# A nanobody against malonate decarboxylase subunit delta

This site on the delta subunit of Acidocella malonate decarboxylase poses a problem of mixed chemistry. Its strands and loops place acidic and basic side chains beside leucines and prolines, so a binder has to cover nonpolar surface without leaving buried charges or backbone groups unpaired. All structures and binding changes described here are computational predictions, not experimental observations.

Target (possibly one domain of the protein): MEQFQIRIEPARPAPGGRRLASLGVNASGNLELLVERSLPPGEAVFDIATAATGFRDLWEAVISDLCARLPVGGLHFSINDGGARPDVVGLRLMQGAALMEQPA

Starting nanobody: EVQLVESGGGLVQAGGSLRLSCAASGSISDDYSEGWYRQAPGKQRVVVASILLTGRTIYSNSVKGRFTISRDNAKNTVYLQMNSLKPEDTAVYYCWLKDDSNNFYWGQGTQVTVSS

The predicted pose of the binder on its target:
């Protein structure tokens, strides 16, 4: 089990008004995600707890790629990962960001 | 409308401590997040400590273990206890608040200078 934080700044402010969203499950090959609109605009934070150790660089690459394409500023992502593959990680994070685009 | 007023900044030697205070007044919603960010000369603003909507506290890696954010609900005041200060902590510190309509407020800032 490894825990670390990845912070993205600058980040374009996330559209929408929804304040909290959760999805997924902390099981083998999957992840559980809580997203909240709790941060100042222009900054996004990802707190990761993962069953797979030694993959910080991969998480940074996936998160950097996501944030280059998708506005997530103001959002905090709390991630409990059961060892998901990079494509599943990217999908869950995009799904979470999409939920937050809903109106309040 | 929310007004935020910071206090407690100053000059301190490396290894020292300061406690910043941020008093909130005005029409504050029932649910909000709040915290502190800092801006050093020539750098972008960086969130250093937050109390999230869920009540969870988070910290940047650079201050984790040294800074503590806390809240006194009776006084509508949030604090930042800063221990083991380093010269790289020198910055203007701002408190911020984000209400249940996603309005973002911040104060005037308070200068913290840490001498080596």
């Amino acid at each position: 089990m490894e825990q670390f934080q990845i912070r993205i700044e600058p980040a374009r402010p996330a559209p929408g008004g929804r304040r909290l969203a959760s999805l997924g499950v902390n099981a083998s090959g999957n992840l559980e995600l809580l997203v909240e609109r709790s941060l100042p605009p222009g900054e996004a934070v990802f707190d990761i707890a993962t069953a797979a150790t030694g993959f910080r660089d991969l998480w940074e690459a996936v998160i950097s790629d996501l944030c280059a394409r998708l506005p997530v500023g103001g959002l905090h992502f709390s991630i409990n990962d059961g060892g998901a593959r990079p494509d599943v990680v990217g999908l869950r994070l995009m799904q979470g960001a999409a939920l937050m685009e809903q109106p309040a | 409308e929310v007004q935020l007023v910071e206090s407690g900044g100053g000059l301190v030697q490396a290894g020292g401590s300061l406690r910043l205070s941020c008093a909130a007044s005005g029409s504050i919603s029932d649910d909000y997040s709040e915290g502190w960010y800092r801006q050093a000369p020539g750098k972008q603003r960086v969130v250093v400590a937050s109390i999230l909507l869920t009540g969870r506290t988070i910290y940047s890696n650079s201050v984790k273990g040294r800074f503590t954010i806390s809240r006194d609900n009776a006084k509508n005041t949030v604090y930042l206890q800063m221990n083991s200060l380093k010269p790289e902590d020198t910055a203007v510190y701002y408190c911020w608040l984000k209400d249940d309509s996603n309005n973002f407020y911040w104060g005037q800032g308070t200068q913290v200078t840490v001498s080596s």

Residues are numbered sequentially along each chain, not by an antibody scheme. Each mutant is made from, and compared with, the baseline, meaning the best design up to that point. Mutations are always in the nanobody.

## Ser33 to Arg

Ser33 to Arg, in CDR1, is predicted to be severely damaging. The serine lies against target Ser38 and hydrogen bonds to its backbone, whereas the mutant cannot be placed reliably on the target. Arginine is probably too long for such a close approach.

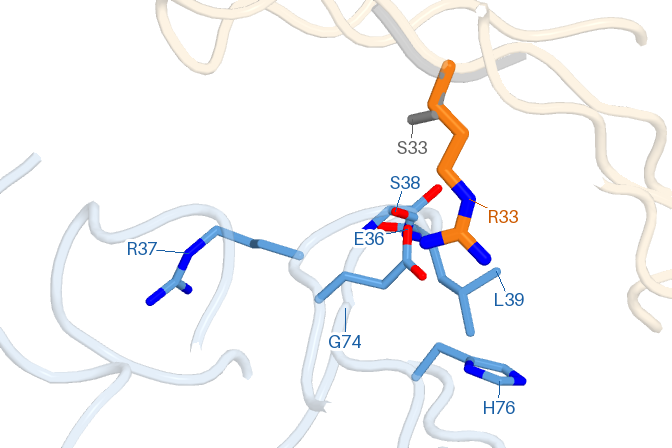
Ser33 to Arg, laid onto the baseline pose near target Glu36, Arg37, Ser38 and Leu39, with the old side chain gray, the new one orange and target residues blue. These views use one predicted model apiece and draw its polar contacts as dashes; some don't hold up in repeat predictions, and the text doesn't count them.

## Leu52 to Ser

With Leu52 to Ser, computed binding drops steeply. This CDR2 leucine nestles among target Glu36, Ser38 and His76, and no dependable complex emerges without it. Serine likely leaves much of that space empty.

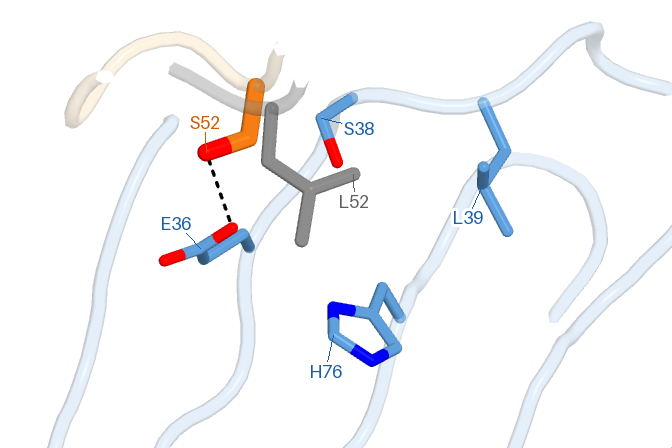
Leu52 to Ser, with target Glu36, Ser38, Leu39 and His76.

## Ser33 to Phe

Ser33 to Phe scores far below the baseline. The mutant's position on the target is uncertain, and its ring has no hydroxyl to offer the backbone of target Ser38. Arginine and phenylalanine differ in chemistry but share bulk, which suggests a shortage of room.

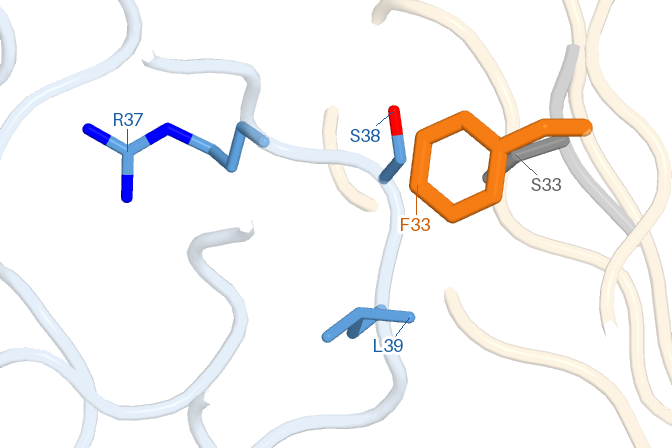
Ser33 to Phe, overlaid on the baseline pose beside target Arg37, Ser38 and Leu39.

## Ile58 to Val

Ile58 to Val is predicted to be damaging. The CDR2 isoleucine rests on target His76, while valine only grazes that residue and Asp47. Being one carbon shorter seems to cost it the reach needed for useful packing.

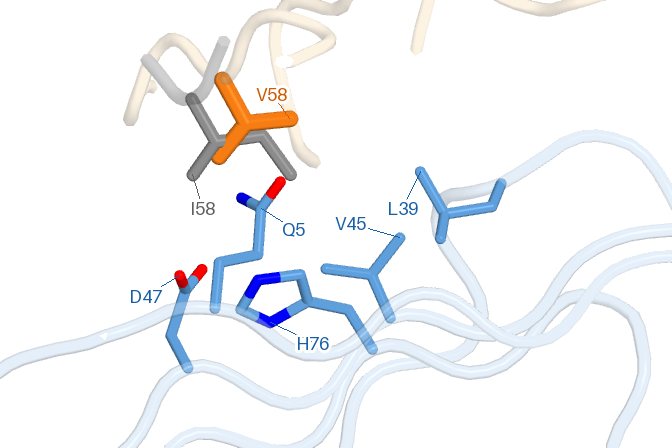
Ile58 to Val, near target Val45, Asp47 and His76.

## Leu53 to Gln

Computed binding falls sharply with Leu53 to Gln. In the baseline, this CDR2 side chain leans on target Arg19 while its backbone hydrogen bonds to target Glu36 and Ser38. The mutant has no well-defined binding mode. A polar amide may be a poor substitute for hydrocarbon against the arginine's long side chain.

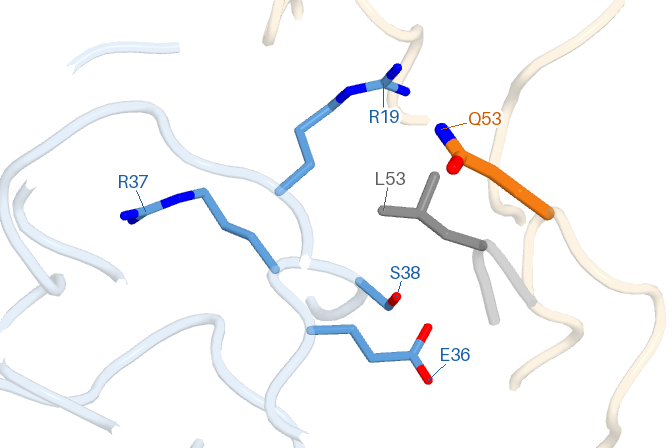
Leu53 to Gln, superimposed on the baseline pose with target Arg19, Glu36, Arg37 and Ser38.

## Leu53 to Arg

The Leu53 to Arg mutant scores well below the baseline, a large loss. Leucine's contact with target Arg19 gives way to an unreliable placement. Repulsion from target Arg19 and Arg37 could contribute, but neutral glutamine also fares badly, so losing the nonpolar side chain is the likelier common cause.

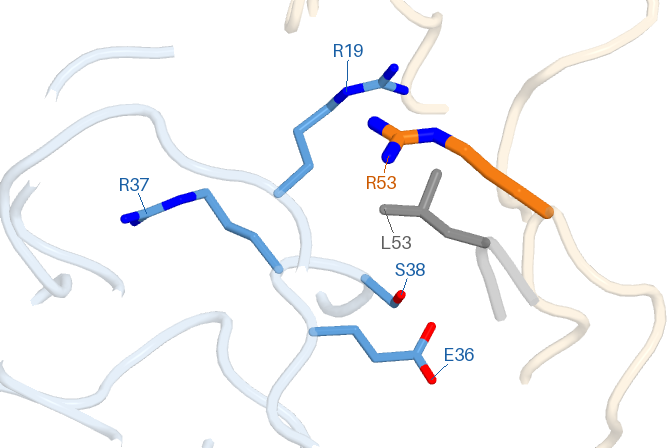
Leu53 to Arg, laid onto the baseline pose among target Arg19, Glu36, Arg37 and Ser38.

## Asp100 to Arg

Asp100 to Arg, in CDR3, is predicted to be highly damaging. The aspartate makes only glancing contact with target Arg19, yet reversing its charge leaves no credible complex. Charges act at a distance, so the mutation may turn an attraction into a repulsion.

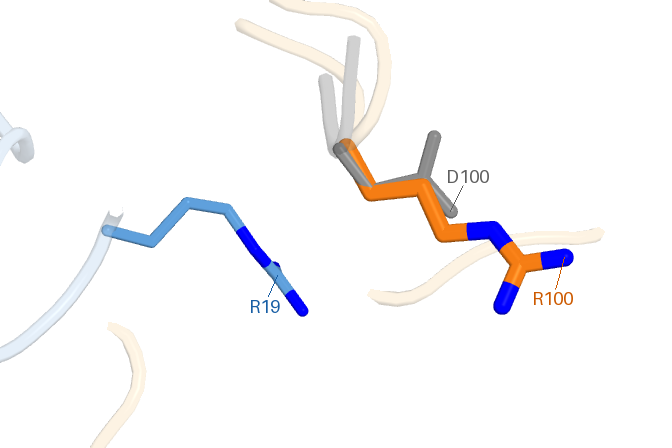
Asp100 to Arg, overlaid on the baseline pose near target Arg19.

## Leu52 to Val

Leu52 to Val sends computed binding far down. Valine remains nonpolar, but the mutant does not settle convincingly on the target. Together with the serine result, this suggests that filling the space among target Glu36, Ser38 and His76 takes leucine's length and shape.

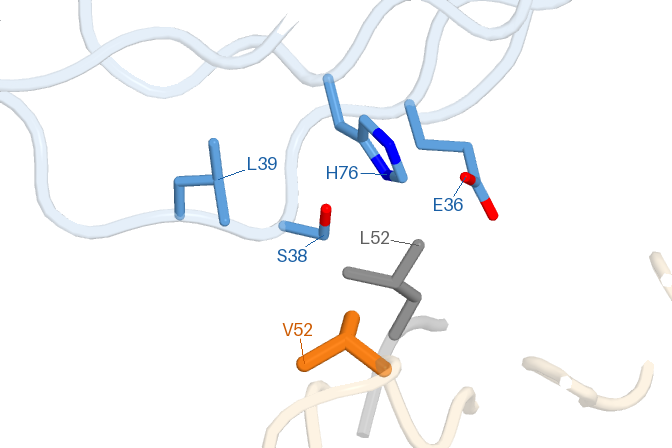
Leu52 to Val, beside target Glu36, Ser38, Leu39 and His76.

## Arg56 to Tyr

Arg56 to Tyr scores far below the baseline. The CDR2 arginine forms a salt bridge with target Asp47 and a hydrogen bond with target Ser78, while the mutant's placement is unresolved. Tyrosine can hydrogen bond, but its rigid, neutral ring presumably cannot stand in for a flexible positive partner to the aspartate.

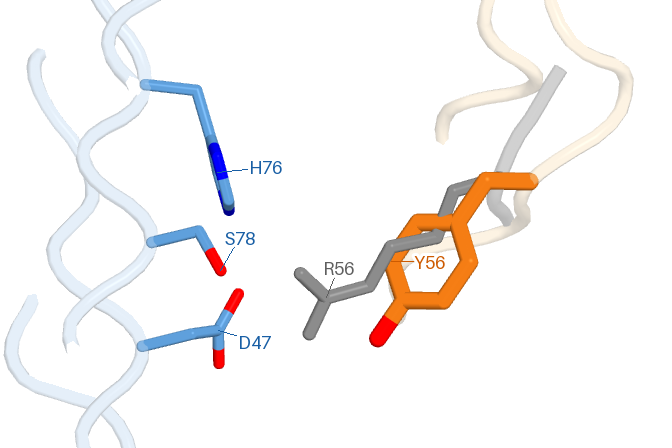
Arg56 to Tyr, superimposed on the baseline pose with target Asp47, His76 and Ser78.

## Ser50 to Ala

Ser50 to Ala is predicted to be very damaging. This CDR2 serine just brushes target Leu39, yet removing its hydroxyl leaves no trustworthy complex. So faint a contact does not explain a loss of this size.

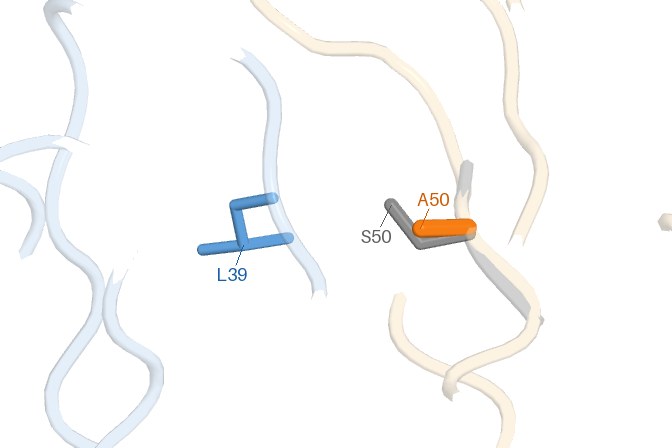
Ser50 to Ala, laid onto the baseline pose next to target Leu39.

## Phe104 to Asp

Phe104 to Asp is predicted to be advantageous and becomes part of the baseline. The CDR3 phenylalanine lies on target Pro40 and Pro41, whereas aspartate only skims them and Leu39.

Other contacts shift too. Nanobody Tyr37 now packs against target Pro40 and hydrogen bonds to target Glu43, and nanobody Asp31 adds a backbone hydrogen bond to target Arg19. Nanobody Val47 leaves target Pro40 and Glu43, and nanobody Lys98 loses its hydrogen bond to the target Leu39 backbone. The benefit may come from this reseating more than from any direct aspartate contact.

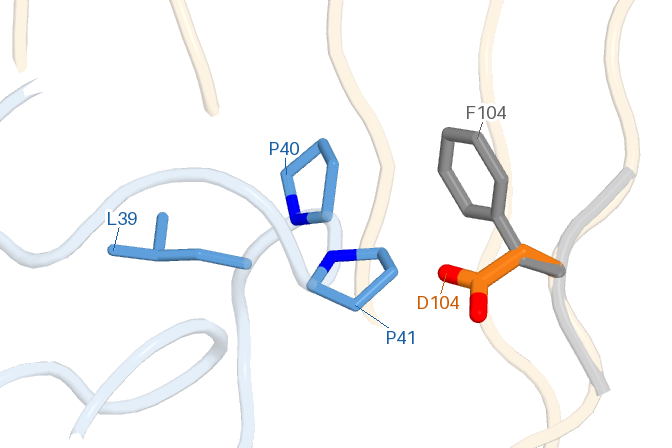
Phe104 to Asp, with target Leu39, Pro40 and Pro41.

## Ser33 to Thr

Computed binding goes down with Ser33 to Thr. Threonine still sits against target Ser38 but loses the hydrogen bond to its backbone. The extra methyl probably hinders the hydroxyl's approach, in keeping with the tight space suggested by arginine and phenylalanine.

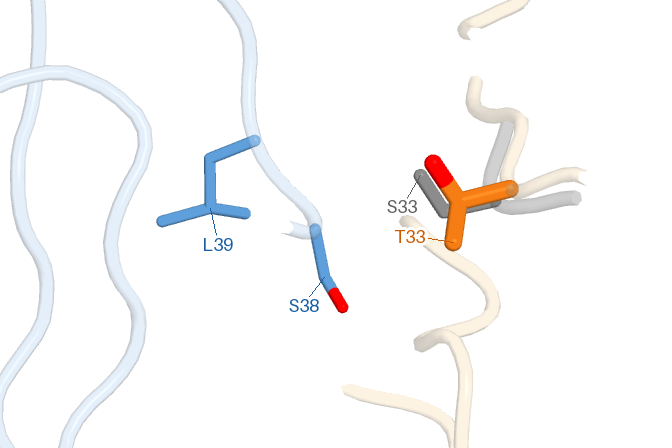
Ser33 to Thr, beside target Ser38 and Leu39.

## Thr54 to Asn

Thr54 to Asn scores far below the baseline. The CDR2 threonine packs against target Glu36 and hydrogen bonds to it through both backbone and side chain; asparagine keeps only side-chain hydrogen bonding. Nanobody Leu52 also loses its packing on target Glu36 and Ser38, and nanobody Leu53 its backbone bond to Ser38. Threonine appears to hold this whole stretch in position.

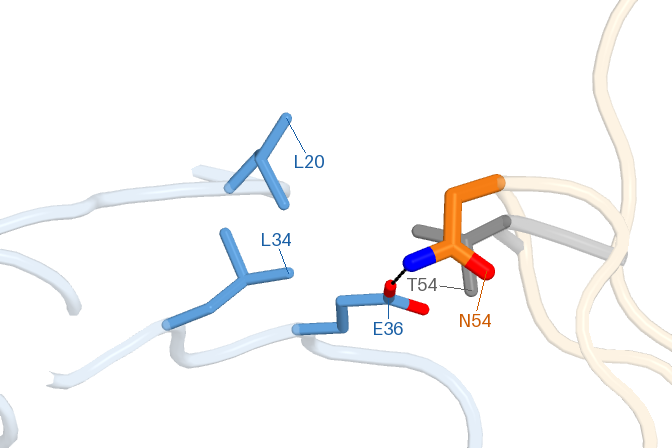
Thr54 to Asn, near target Leu20, Leu34 and Glu36.

## Ser50 to Asn

With Ser50 to Asn, computed binding goes up, and the mutation joins Asp104 in the baseline. Asparagine packs against target Leu39, which serine scarcely reaches. Given the alanine result, this position seems to suit a polar side chain, with a little extra length closing the gap.

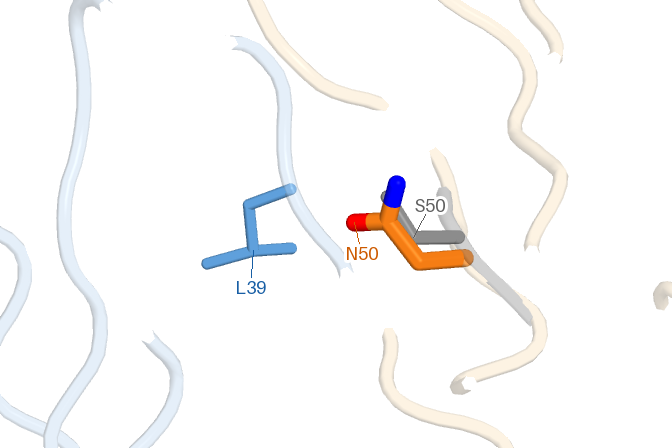
Ser50 to Asn, next to target Leu39.

## Leu53 to Val

The Leu53 to Val mutant scores below the baseline. Valine preserves the backbone hydrogen bonds to target Glu36 and Ser38, but packs on Ser38 instead of Arg19. A new backbone bond from nanobody Asp99 to target Arg19 does not compensate. With glutamine and arginine in mind, the position appears to need both nonpolar character and reach.

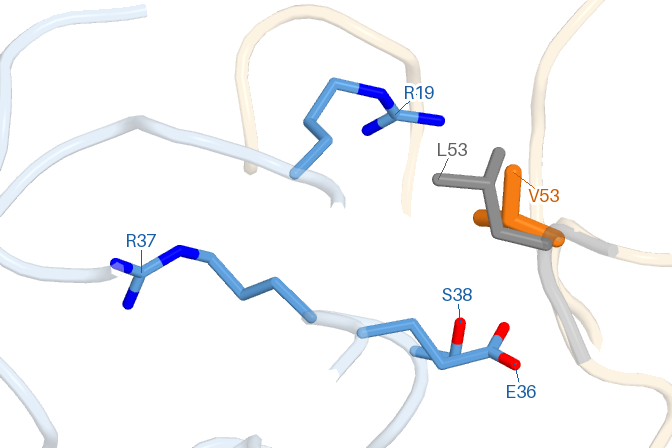
Leu53 to Val, with target Arg19, Glu36, Arg37 and Ser38.

## Asp104 to Ser

Asp104 to Ser is predicted to be damaging. Of aspartate's light contacts with target Leu39, Pro40 and Pro41, serine retains only the last. Nanobody Lys98 regains its bond to the target Leu39 backbone, but nanobody Asn102 comes off target Arg37 and nanobody Trp106 off target Pro40. Removing phenylalanine's bulk is therefore unlikely to be aspartate's whole advantage; its charge or shape may help position CDR3.

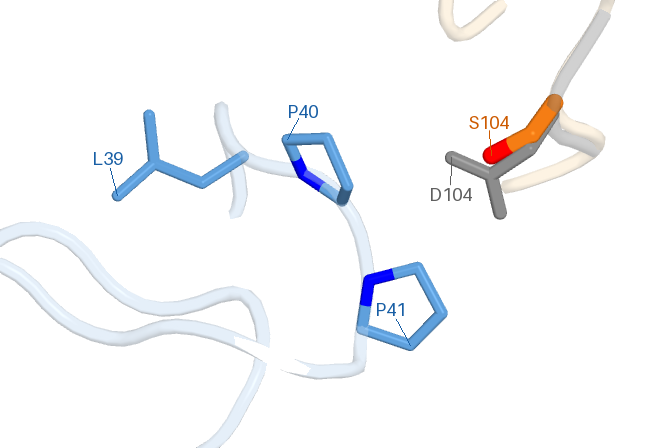
Asp104 to Ser, near target Leu39, Pro40 and Pro41.

## Arg56 to Lys

Arg56 to Lys is predicted to be tolerated, scoring about level with the baseline, which keeps arginine. Lysine maintains the salt bridge to target Asp47 but gives up the packing against it and the hydrogen bond to target Ser78. Set beside tyrosine, this points to positive charge as the main requirement.

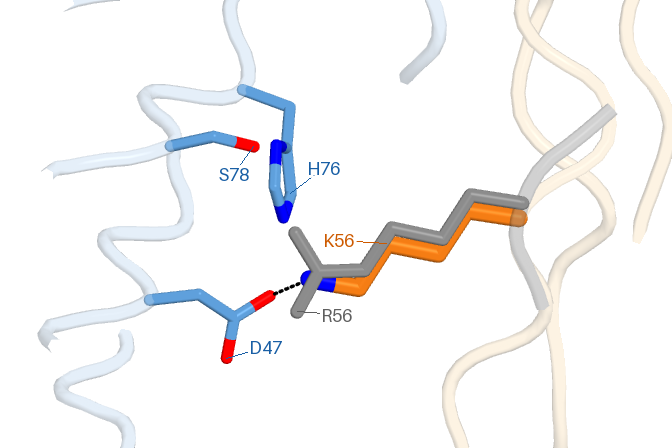
Arg56 to Lys, with target Asp47, His76 and Ser78.

## Glu34 to Thr

Glu34 to Thr scores above the baseline and is carried forward with Asn50 and Asp104. Neither side chain at this CDR1 position touches the target consistently, so contacts do not account for the gain. Threonine generally suits beta strands and might steady the nanobody beside Ser33, but that is conjecture.

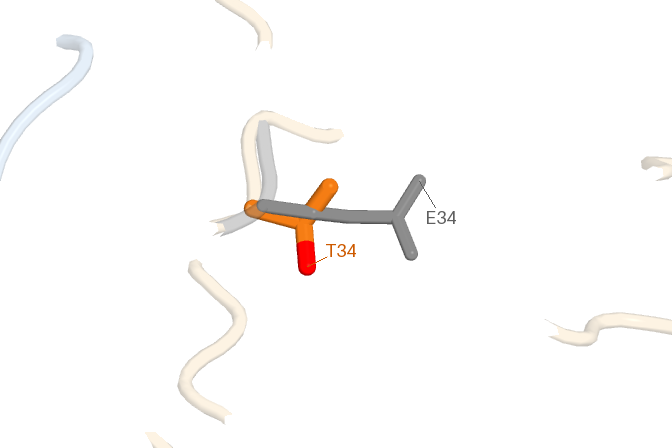
Glu34 to Thr, with no target residue close enough to be drawn.

## Leu52 to Asn

Computed binding goes down heavily with Leu52 to Asn. Asparagine hydrogen bonds to target Glu36 and His76, but of leucine's packing on Glu36, Ser38 and His76 it keeps only the first. Nanobody Leu53 gains packing on target Glu36 and Ser38 while losing its backbone bond to Ser38, and nanobody Thr54 loses its side-chain bond and packing with Glu36. As with serine and valine, leucine's fit seems hard to replace, even with new hydrogen bonds.

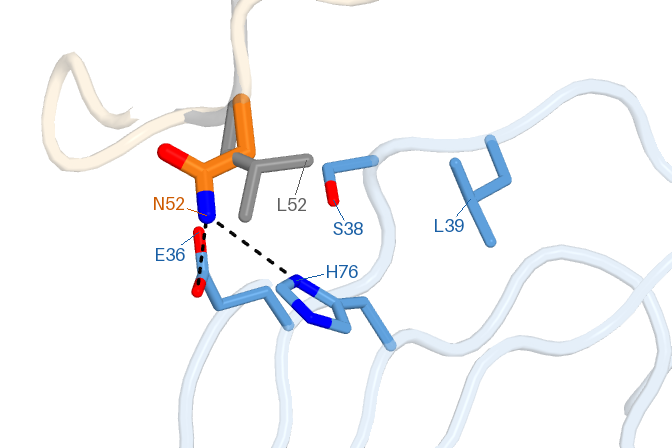
Leu52 to Asn, among target Glu36, Ser38, Leu39 and His76.

## The resulting design

The best design combines Glu34 to Thr, Ser50 to Asn and Phe104 to Asp. Its predicted binding is far above that of the starting nanobody, and its interface is modelled with confidence.

Final nanobody: EVQLVESGGGLVQAGGSLRLSCAASGSISDDYSTGWYRQAPGKQRVVVANILLTGRTIYSNSVKGRFTISRDNAKNTVYLQMNSLKPEDTAVYYCWLKDDSNNDYWGQGTQVTVSS

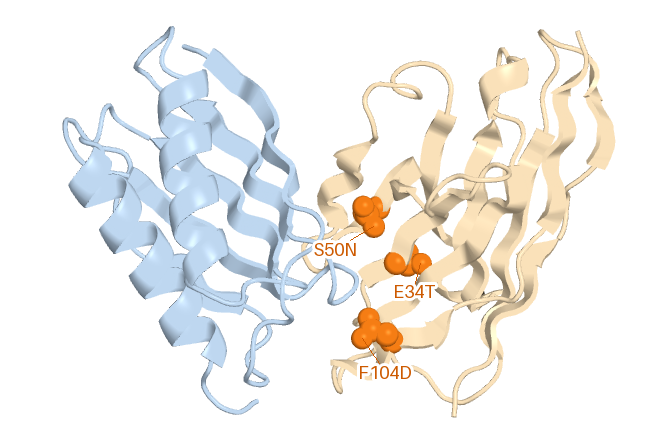
The final complex, with the target pale blue, the nanobody pale orange and the side chains that differ from the start as orange spheres.

## What this target wants from a binder

The predictions favor a close fit around target Glu36 and Ser38. On the nanobody, that means a small serine at 33 to reach the target backbone, full-length leucines at 52 and 53, and threonine at 54 to pair with Glu36. Position 56 needs a positive charge for target Asp47, with arginine or lysine serving about equally, and isoleucine is preferred to valine at 58.

Along the target loop from Leu39 to Pro41, the predictions favor nanobody Asn50 and Asp104, in an arrangement where nanobody Tyr37, Trp96 and Trp106 cover Pro40. Near target Arg19, nanobody Asp31 supplies a salt bridge and aspartate is preferred to arginine at 100. Threonine is favored over glutamate at 34, despite making no steady contact.

The changes to avoid, on these predictions, are added bulk at 33, shorter or polar side chains at 52 and 53, asparagine at 54, alanine at 50, loss of the positive charge at 56, and new positive charge facing target Arg19.